# Antibody Fv variants against a TonB family protein

The target is a TonB family protein from Mesorhizobium.

Target sequence: MSAAIYACWKPPPGTAGMSLTLRFSLRRNGTLIGKPRATFSDLGTDSALNRAFVASILEALDEALPLPFSDSMGGAIAGRMLAPRFTATFERAS

Starting Fv, numbered sequentially along each chain: VH: QVQLQESGPGLVKPSETLSLTCTVSGFSGGRYYFHWVRQAPGKGLEWLGVIYSLDLTFYNTPFTSRLTISVDTSKNQFSLKLSSVTAADTAVYYCARAKLRAIEHWGQGTLVTVSS VL: EIVLTQSPDFQSVTPKEKVTITCRASQSVSTDLHWYQQKPDQSPKLLIKHASQLMSGIPSRFSGSGSGTDFTLTINSLEAEDAATYYCQQSYNTRSTFGQGTKLEIK

All structures and binding effects here are predicted by computation, not measured in a laboratory.

1. What does VH L56S+F58M, in CDR-H2, do to the starting design? Result: Computed binding goes down sharply. In the start, VH Leu56 rests on target Arg51, Val54 and Ala55, and VH Phe58 on target Arg51, Ala52 and Ala55. The mutant cannot be placed reliably on the target. Losing nonpolar cover over this helix is a plausible cause, though the edits cannot be judged separately.

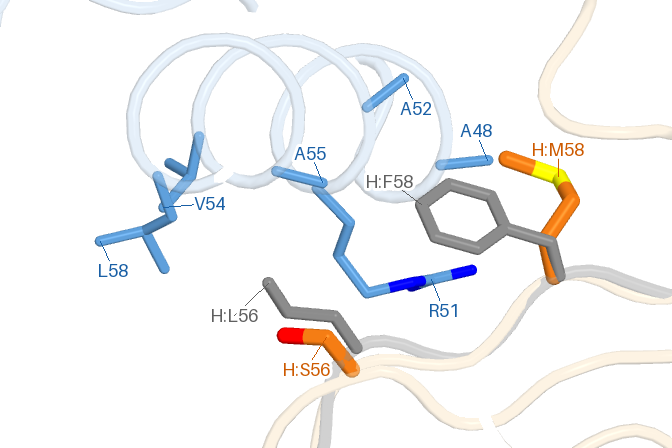
VH L56S+F58M laid onto the earlier pose, with old side chains gray, new ones orange and target residues, including Arg51, Val54 and Ala55, blue. Dashes in these pictures mark polar contacts in a single prediction; a bond that most other predictions lack is treated as absent in the text.

2. How does VH Y52N+D55K, in the same loop, fare? Result: It comes out far behind the start in the prediction. VH Tyr52 lies against target Ala55 and Leu58 and hydrogen-bonds to target Asp62, while VH Asp55 has no lasting contact. The mutant yields no dependable pose, so the lost ring, the charge reversal or both could be responsible.

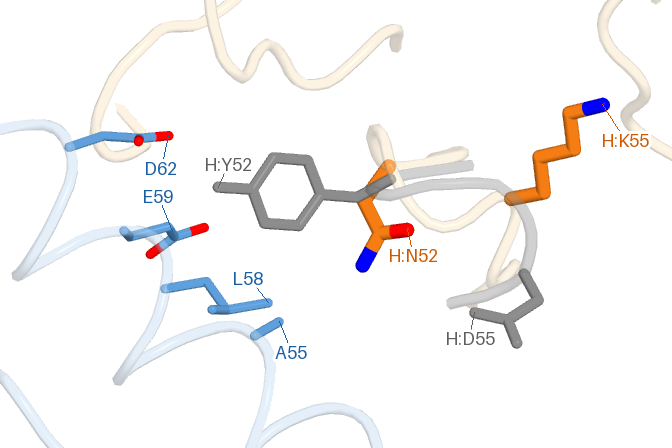
VH Y52N+D55K with target Ala55, Leu58, Glu59 and Asp62.

3. What follows from VH Y33I, in CDR-H1? Result: Computed binding goes up greatly, and this mutant becomes the current lead. VH Tyr33 touches and hydrogen-bonds to target Glu59; isoleucine gives up that bond but fits against target Glu59 and Asp62. The pose shifts: VH Tyr52 moves its hydrogen bond from target Asp62 to Glu59, and VH Arg31 trades target Leu58 for Leu65 and bonds to the backbone of target Asp62. The smaller, branched side chain may let the loops settle better on the helix.

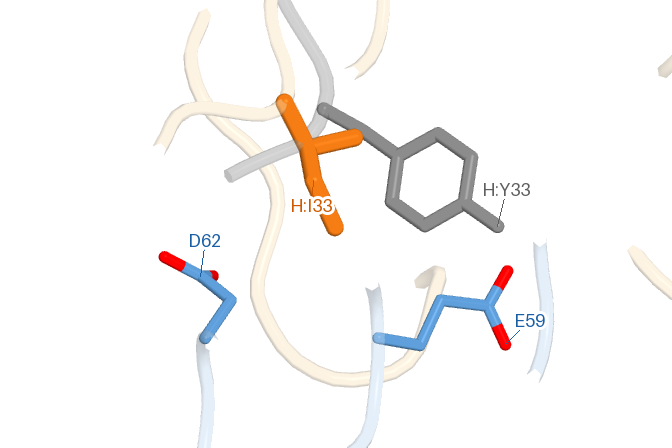
VH Y33I with target Glu59 and Asp62, the old binder laid onto the new pose.

4. What if the current lead takes VH G29N+Y52R, in CDR-H1 and CDR-H2? Result: The mutant is expected to be a much weaker binder. VH Asn29 loses glycine's glancing contact with target Lys35. VH Arg52 forms salt bridges with target Glu59, Asp62 and Glu63, but leaves target Ala55 and Leu58, and in the shifted pose VH Ile33 loses its packing. The new charge pairs apparently cannot make up for the lost fit, although neither edit is isolated.

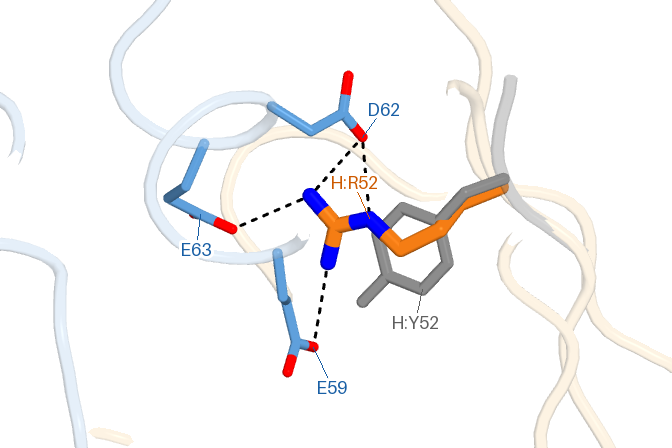
VH Y52R with target Glu59, Asp62 and Glu63, the old binder laid onto the new pose.

5. Where does VH I33L+S53G, in the same two loops, land? Result: It falls far behind the current lead in the prediction. VH Leu33 still meets target Glu59 and Asp62, but VH Gly53 loses serine's contact with target Leu58. VH Leu54 slips from target Pro36 and Leu58 to Lys35, and VH Tyr52 loses its bond to target Glu59. Either altered branching or glycine's flexibility may unsettle CDR-H2.

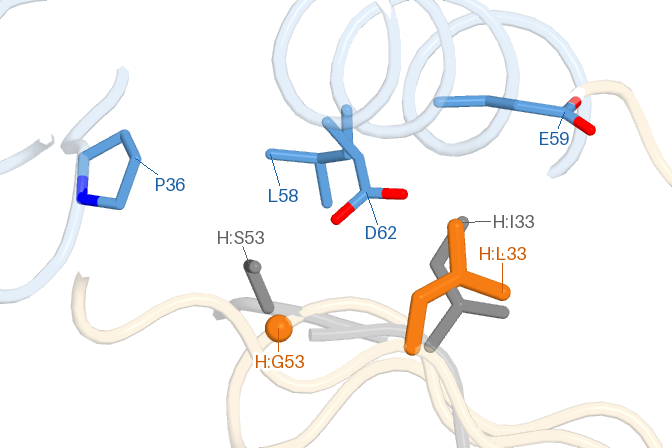
VH I33L+S53G with target Pro36, Leu58, Glu59 and Asp62.

6. What about VH Y52F+L56K, both in CDR-H2? Result: The pair is predicted to weaken binding greatly, and no trustworthy pose emerges. Phenylalanine lacks the hydroxyl that VH Tyr52 offers target Glu59, while lysine puts a positive charge where VH Leu56 meets target Arg51, Val54 and Ala55. Either could be costly.

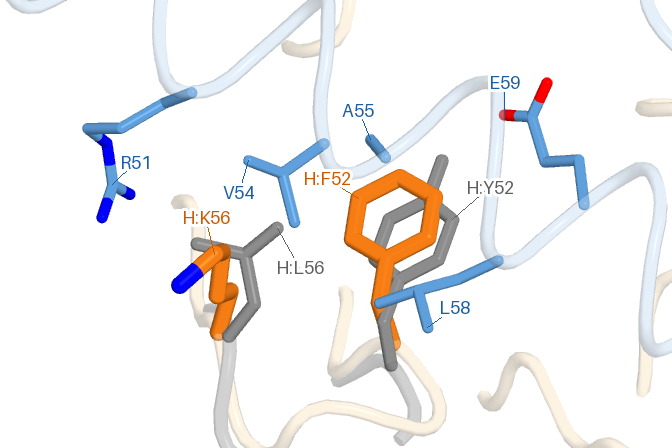
VH Y52F+L56K laid onto the earlier pose, with target Arg51, Val54, Ala55, Leu58 and Glu59.

7. How does CDR-H1 respond to VH I33F? Result: Computed binding drops steeply. Isoleucine sits against target Glu59 and Asp62, whereas the phenylalanine mutant has no reliable placement. Since tyrosine also does much worse here, an aromatic ring is probably too bulky.

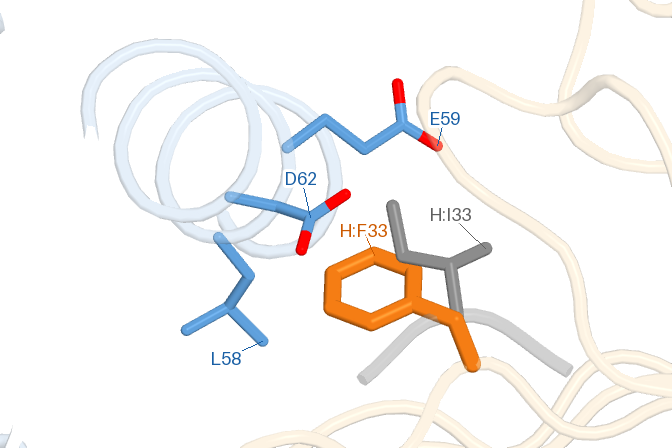
VH I33F with target Leu58, Glu59 and Asp62.

8. What does VH Y52N do on its own? Result: This mutant is expected to bind far more weakly than the current lead. Its pose is uncertain, but asparagine seems too short and polar to replace a ring that spans target Ala55, Leu58 and Glu59 and carries a hydroxyl to the last.

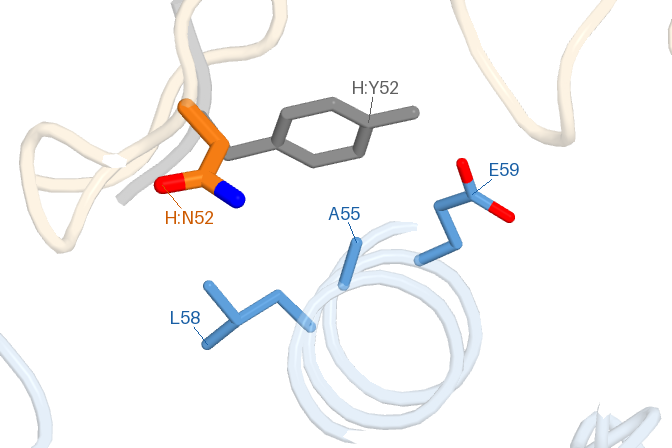
VH Y52N with target Ala55, Leu58 and Glu59.

9. And VH L56Y, further along CDR-H2? Result: It comes out far behind in the prediction. Leucine covers target Arg51, Val54 and Ala55, of which tyrosine keeps only Val54. VH Phe58 regains target Ala52, but VH Lys99 loses its salt bridge to target Asp62. A compact aliphatic side chain appears to fit this patch better.

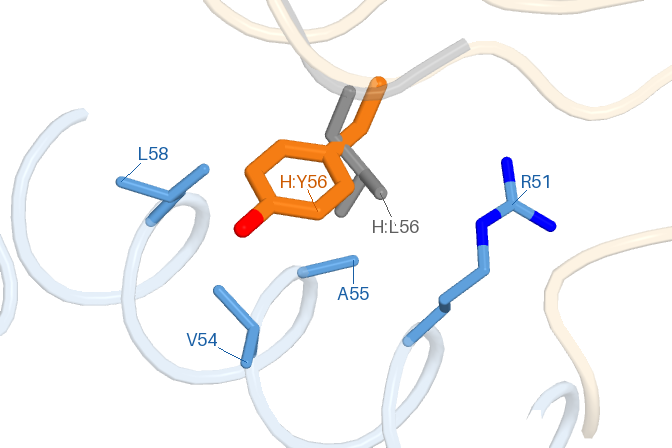
VH L56Y with target Arg51, Val54, Ala55 and Leu58.

10. What happens with VH K99H, in CDR-H3? Result: Computed binding is about unchanged, and the current lead stays. Lysine forms salt bridges with target Asp62 and Glu63 and bonds to the former's backbone; histidine only grazes them. The contacts do not explain why this costs so little.

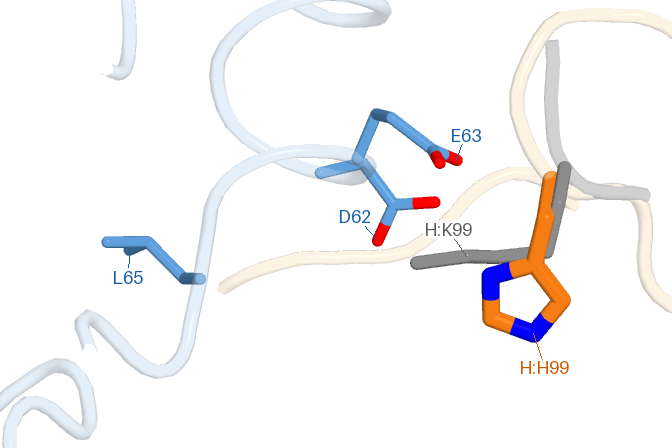
VH K99H with target Asp62, Glu63 and Leu65.

11. How does VH K99R compare? Result: It comes out roughly level in the prediction and is not kept. Arginine preserves the salt bridges and moves the backbone hydrogen bond from target Asp62 to Glu63. Given that histidine does about as well, these charge pairs may add little overall.

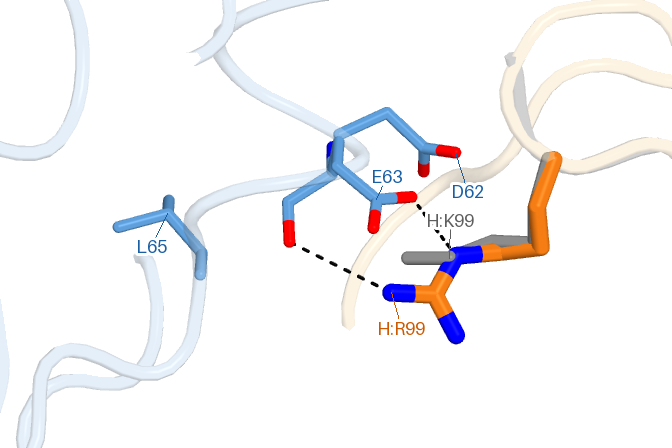
VH K99R with target Asp62, Glu63 and Leu65.

12. What comes of VH R31L+L56I, in CDR-H1 and CDR-H2? Result: The pair is predicted to strengthen binding, and both edits enter the current lead. VH Arg31 touches target Leu32 and Leu65, with backbone hydrogen bonds and a salt bridge to target Asp62; leucine instead nestles against target Leu58, Leu61 and Asp62. VH Ile56 keeps target Arg51 and Val54 but releases Ala55. VH Gly30 gains a backbone bond with target Gly34, while VH Thr57 loses its bond to target Arg51. Burying leucine among leucines may help, but neither edit can be credited alone.

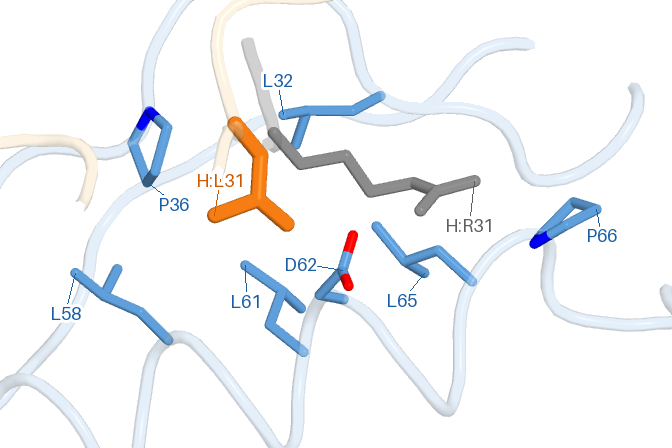
VH R31L with target Leu32, Leu58, Leu61, Asp62 and Leu65.

13. What is the effect of VH L100K, in CDR-H3? Result: Predicted binding holds about steady, and the edit is not kept. Leucine leans on target Glu59 and Glu63; lysine keeps the latter contact and bonds through its backbone to target Asp62. Salt bridges from VH Arg97 to target Asp62 and VH Arg101 to target Glu59 disappear, so gains and losses may cancel.

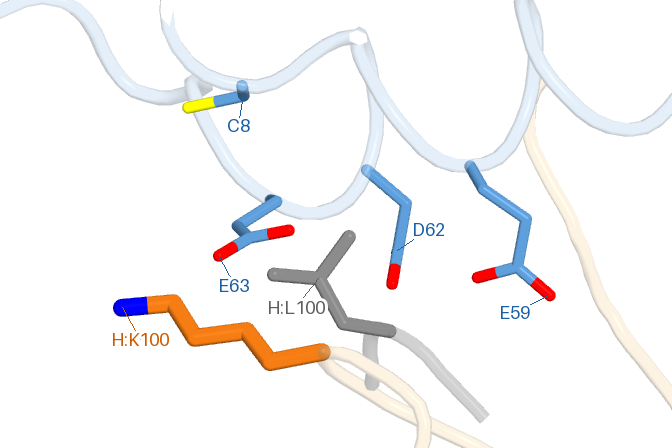
VH L100K with target Glu59, Asp62 and Glu63.

14. How does VH S53T, in CDR-H2, turn out? Result: It roughly ties with the current lead in the prediction, so serine stays. Serine now only brushes target Leu58, while threonine, with its extra methyl, reaches target Lys35, Pro36 and Leu58. VH Leu54 loses target Leu58, suggesting that packing is merely redistributed.

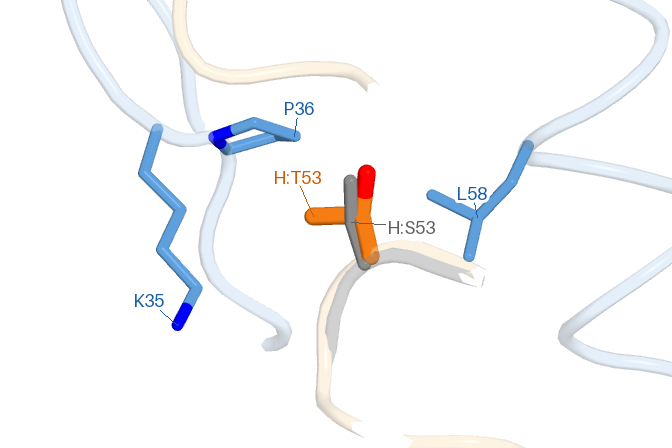
VH S53T with target Lys35, Pro36 and Leu58.

15. What about VH L54H, next door? Result: Computed binding hardly moves, and leucine stays. Histidine exchanges contact with target Leu58 for contact with target Lys35 and a hydrogen bond to the backbone of target Pro36, apparently an even trade.

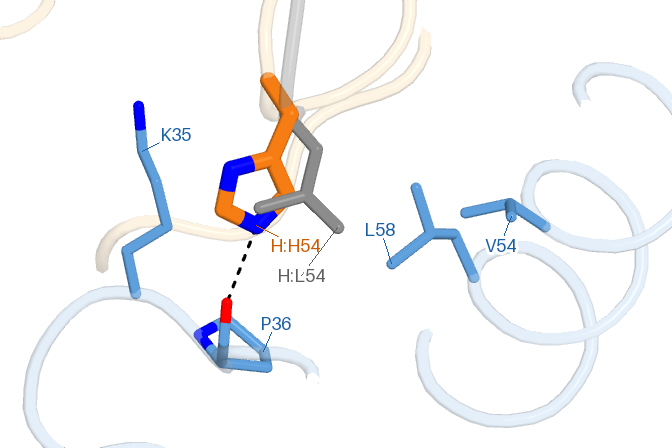
VH L54H with target Lys35, Pro36 and Leu58.

16. What does VH L100G do in CDR-H3? Result: The mutant is expected to be a stronger binder and becomes the current lead. Glycine gives up packing on target Glu59 and Glu63, and its backbone bonds to target Asp62. Lysine makes that bond too, so it is unlikely to be the whole explanation. Removing the side chain may let the loop sit closer: VH Lys99 gains bonds to the backbone of target Glu63 and Leu65. Elsewhere, VH Leu31 reaches target Leu32, while VH Gly30 loses its bond to target Gly34.

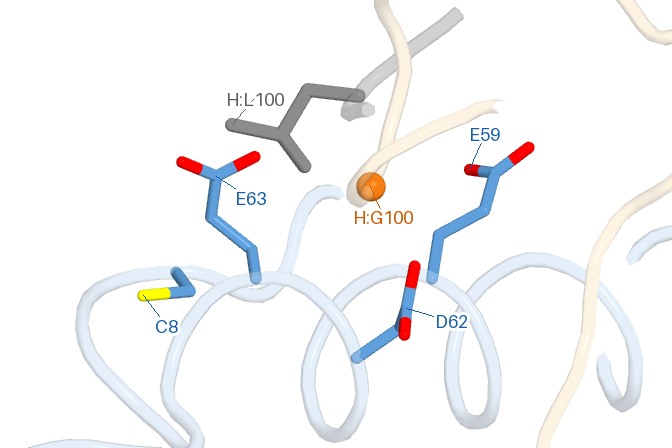
VH L100G with target Glu59, Asp62 and Glu63.

17. How does VH G100R fare at the same position? Result: Computed binding goes down, so glycine stays. Arginine keeps the backbone bond to target Asp62 and adds packing and a hydrogen bond at target Glu63. However, VH Lys99 loses its bond to that glutamate, VL Lys49 loses its salt bridge to it, and VL Arg95 approaches the like-charged target Arg51. The long side chain may displace more useful interactions than it adds.

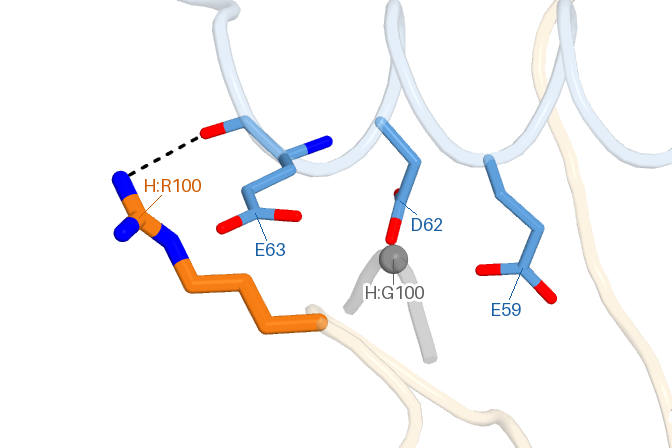
VH G100R with target Glu59, Asp62 and Glu63.

The best design overall is mutant 16, carrying VH R31L+Y33I+L56I+L100G. It comes out far ahead of the start in the prediction, with a confidently modelled interface.

Final sequence: VH: QVQLQESGPGLVKPSETLSLTCTVSGFSGGLYIFHWVRQAPGKGLEWLGVIYSLDITFYNTPFTSRLTISVDTSKNQFSLKLSSVTAADTAVYYCARAKGRAIEHWGQGTLVTVSS VL: EIVLTQSPDFQSVTPKEKVTITCRASQSVSTDLHWYQQKPDQSPKLLIKHASQLMSGIPSRFSGSGSGTDFTLTINSLEAEDAATYYCQQSYNTRSTFGQGTKLEIK

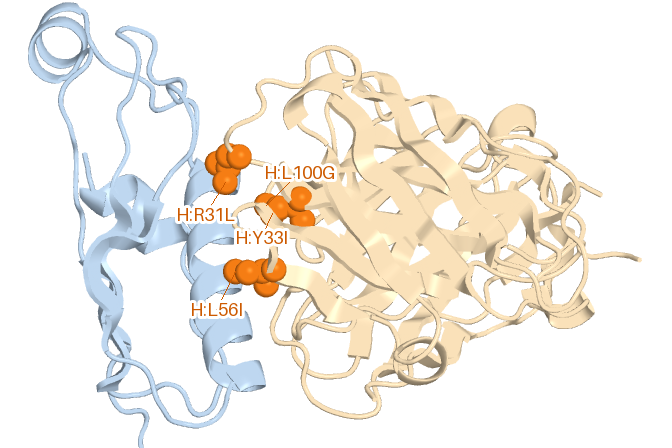
The final complex, with the target pale blue, the binder pale orange and side chains that differ from the start as orange spheres.

What, then, does this target want from a binder? The predictions favor a close fit along the target's helical stretch from Arg51 to Glu63. Its nonpolar part takes aliphatic side chains at VH 31 and 56, with VH Phe58 alongside, though the evidence for positions 31 and 58 comes from paired edits. The clearest preferences are compact, branched isoleucine at VH 33 and tyrosine at VH 52, which supplies both packing and a hydrogen bond. Near target Asp62 and Glu63, glycine is favored at VH 100. Salt bridges, not tested directly, join VH Arg101 to target Glu59, VL Lys49 to target Glu63 and VL Asp32 to target Lys10.

VH 53, 54 and 99 tolerate the single edits tried. The predictions argue against aromatic rings at VH 33, replacing VH Tyr52, bulky or polar residues at VH 56, and long side chains at VH 100. Although the site is acidic, no mutant that adds positive charge improves computed binding.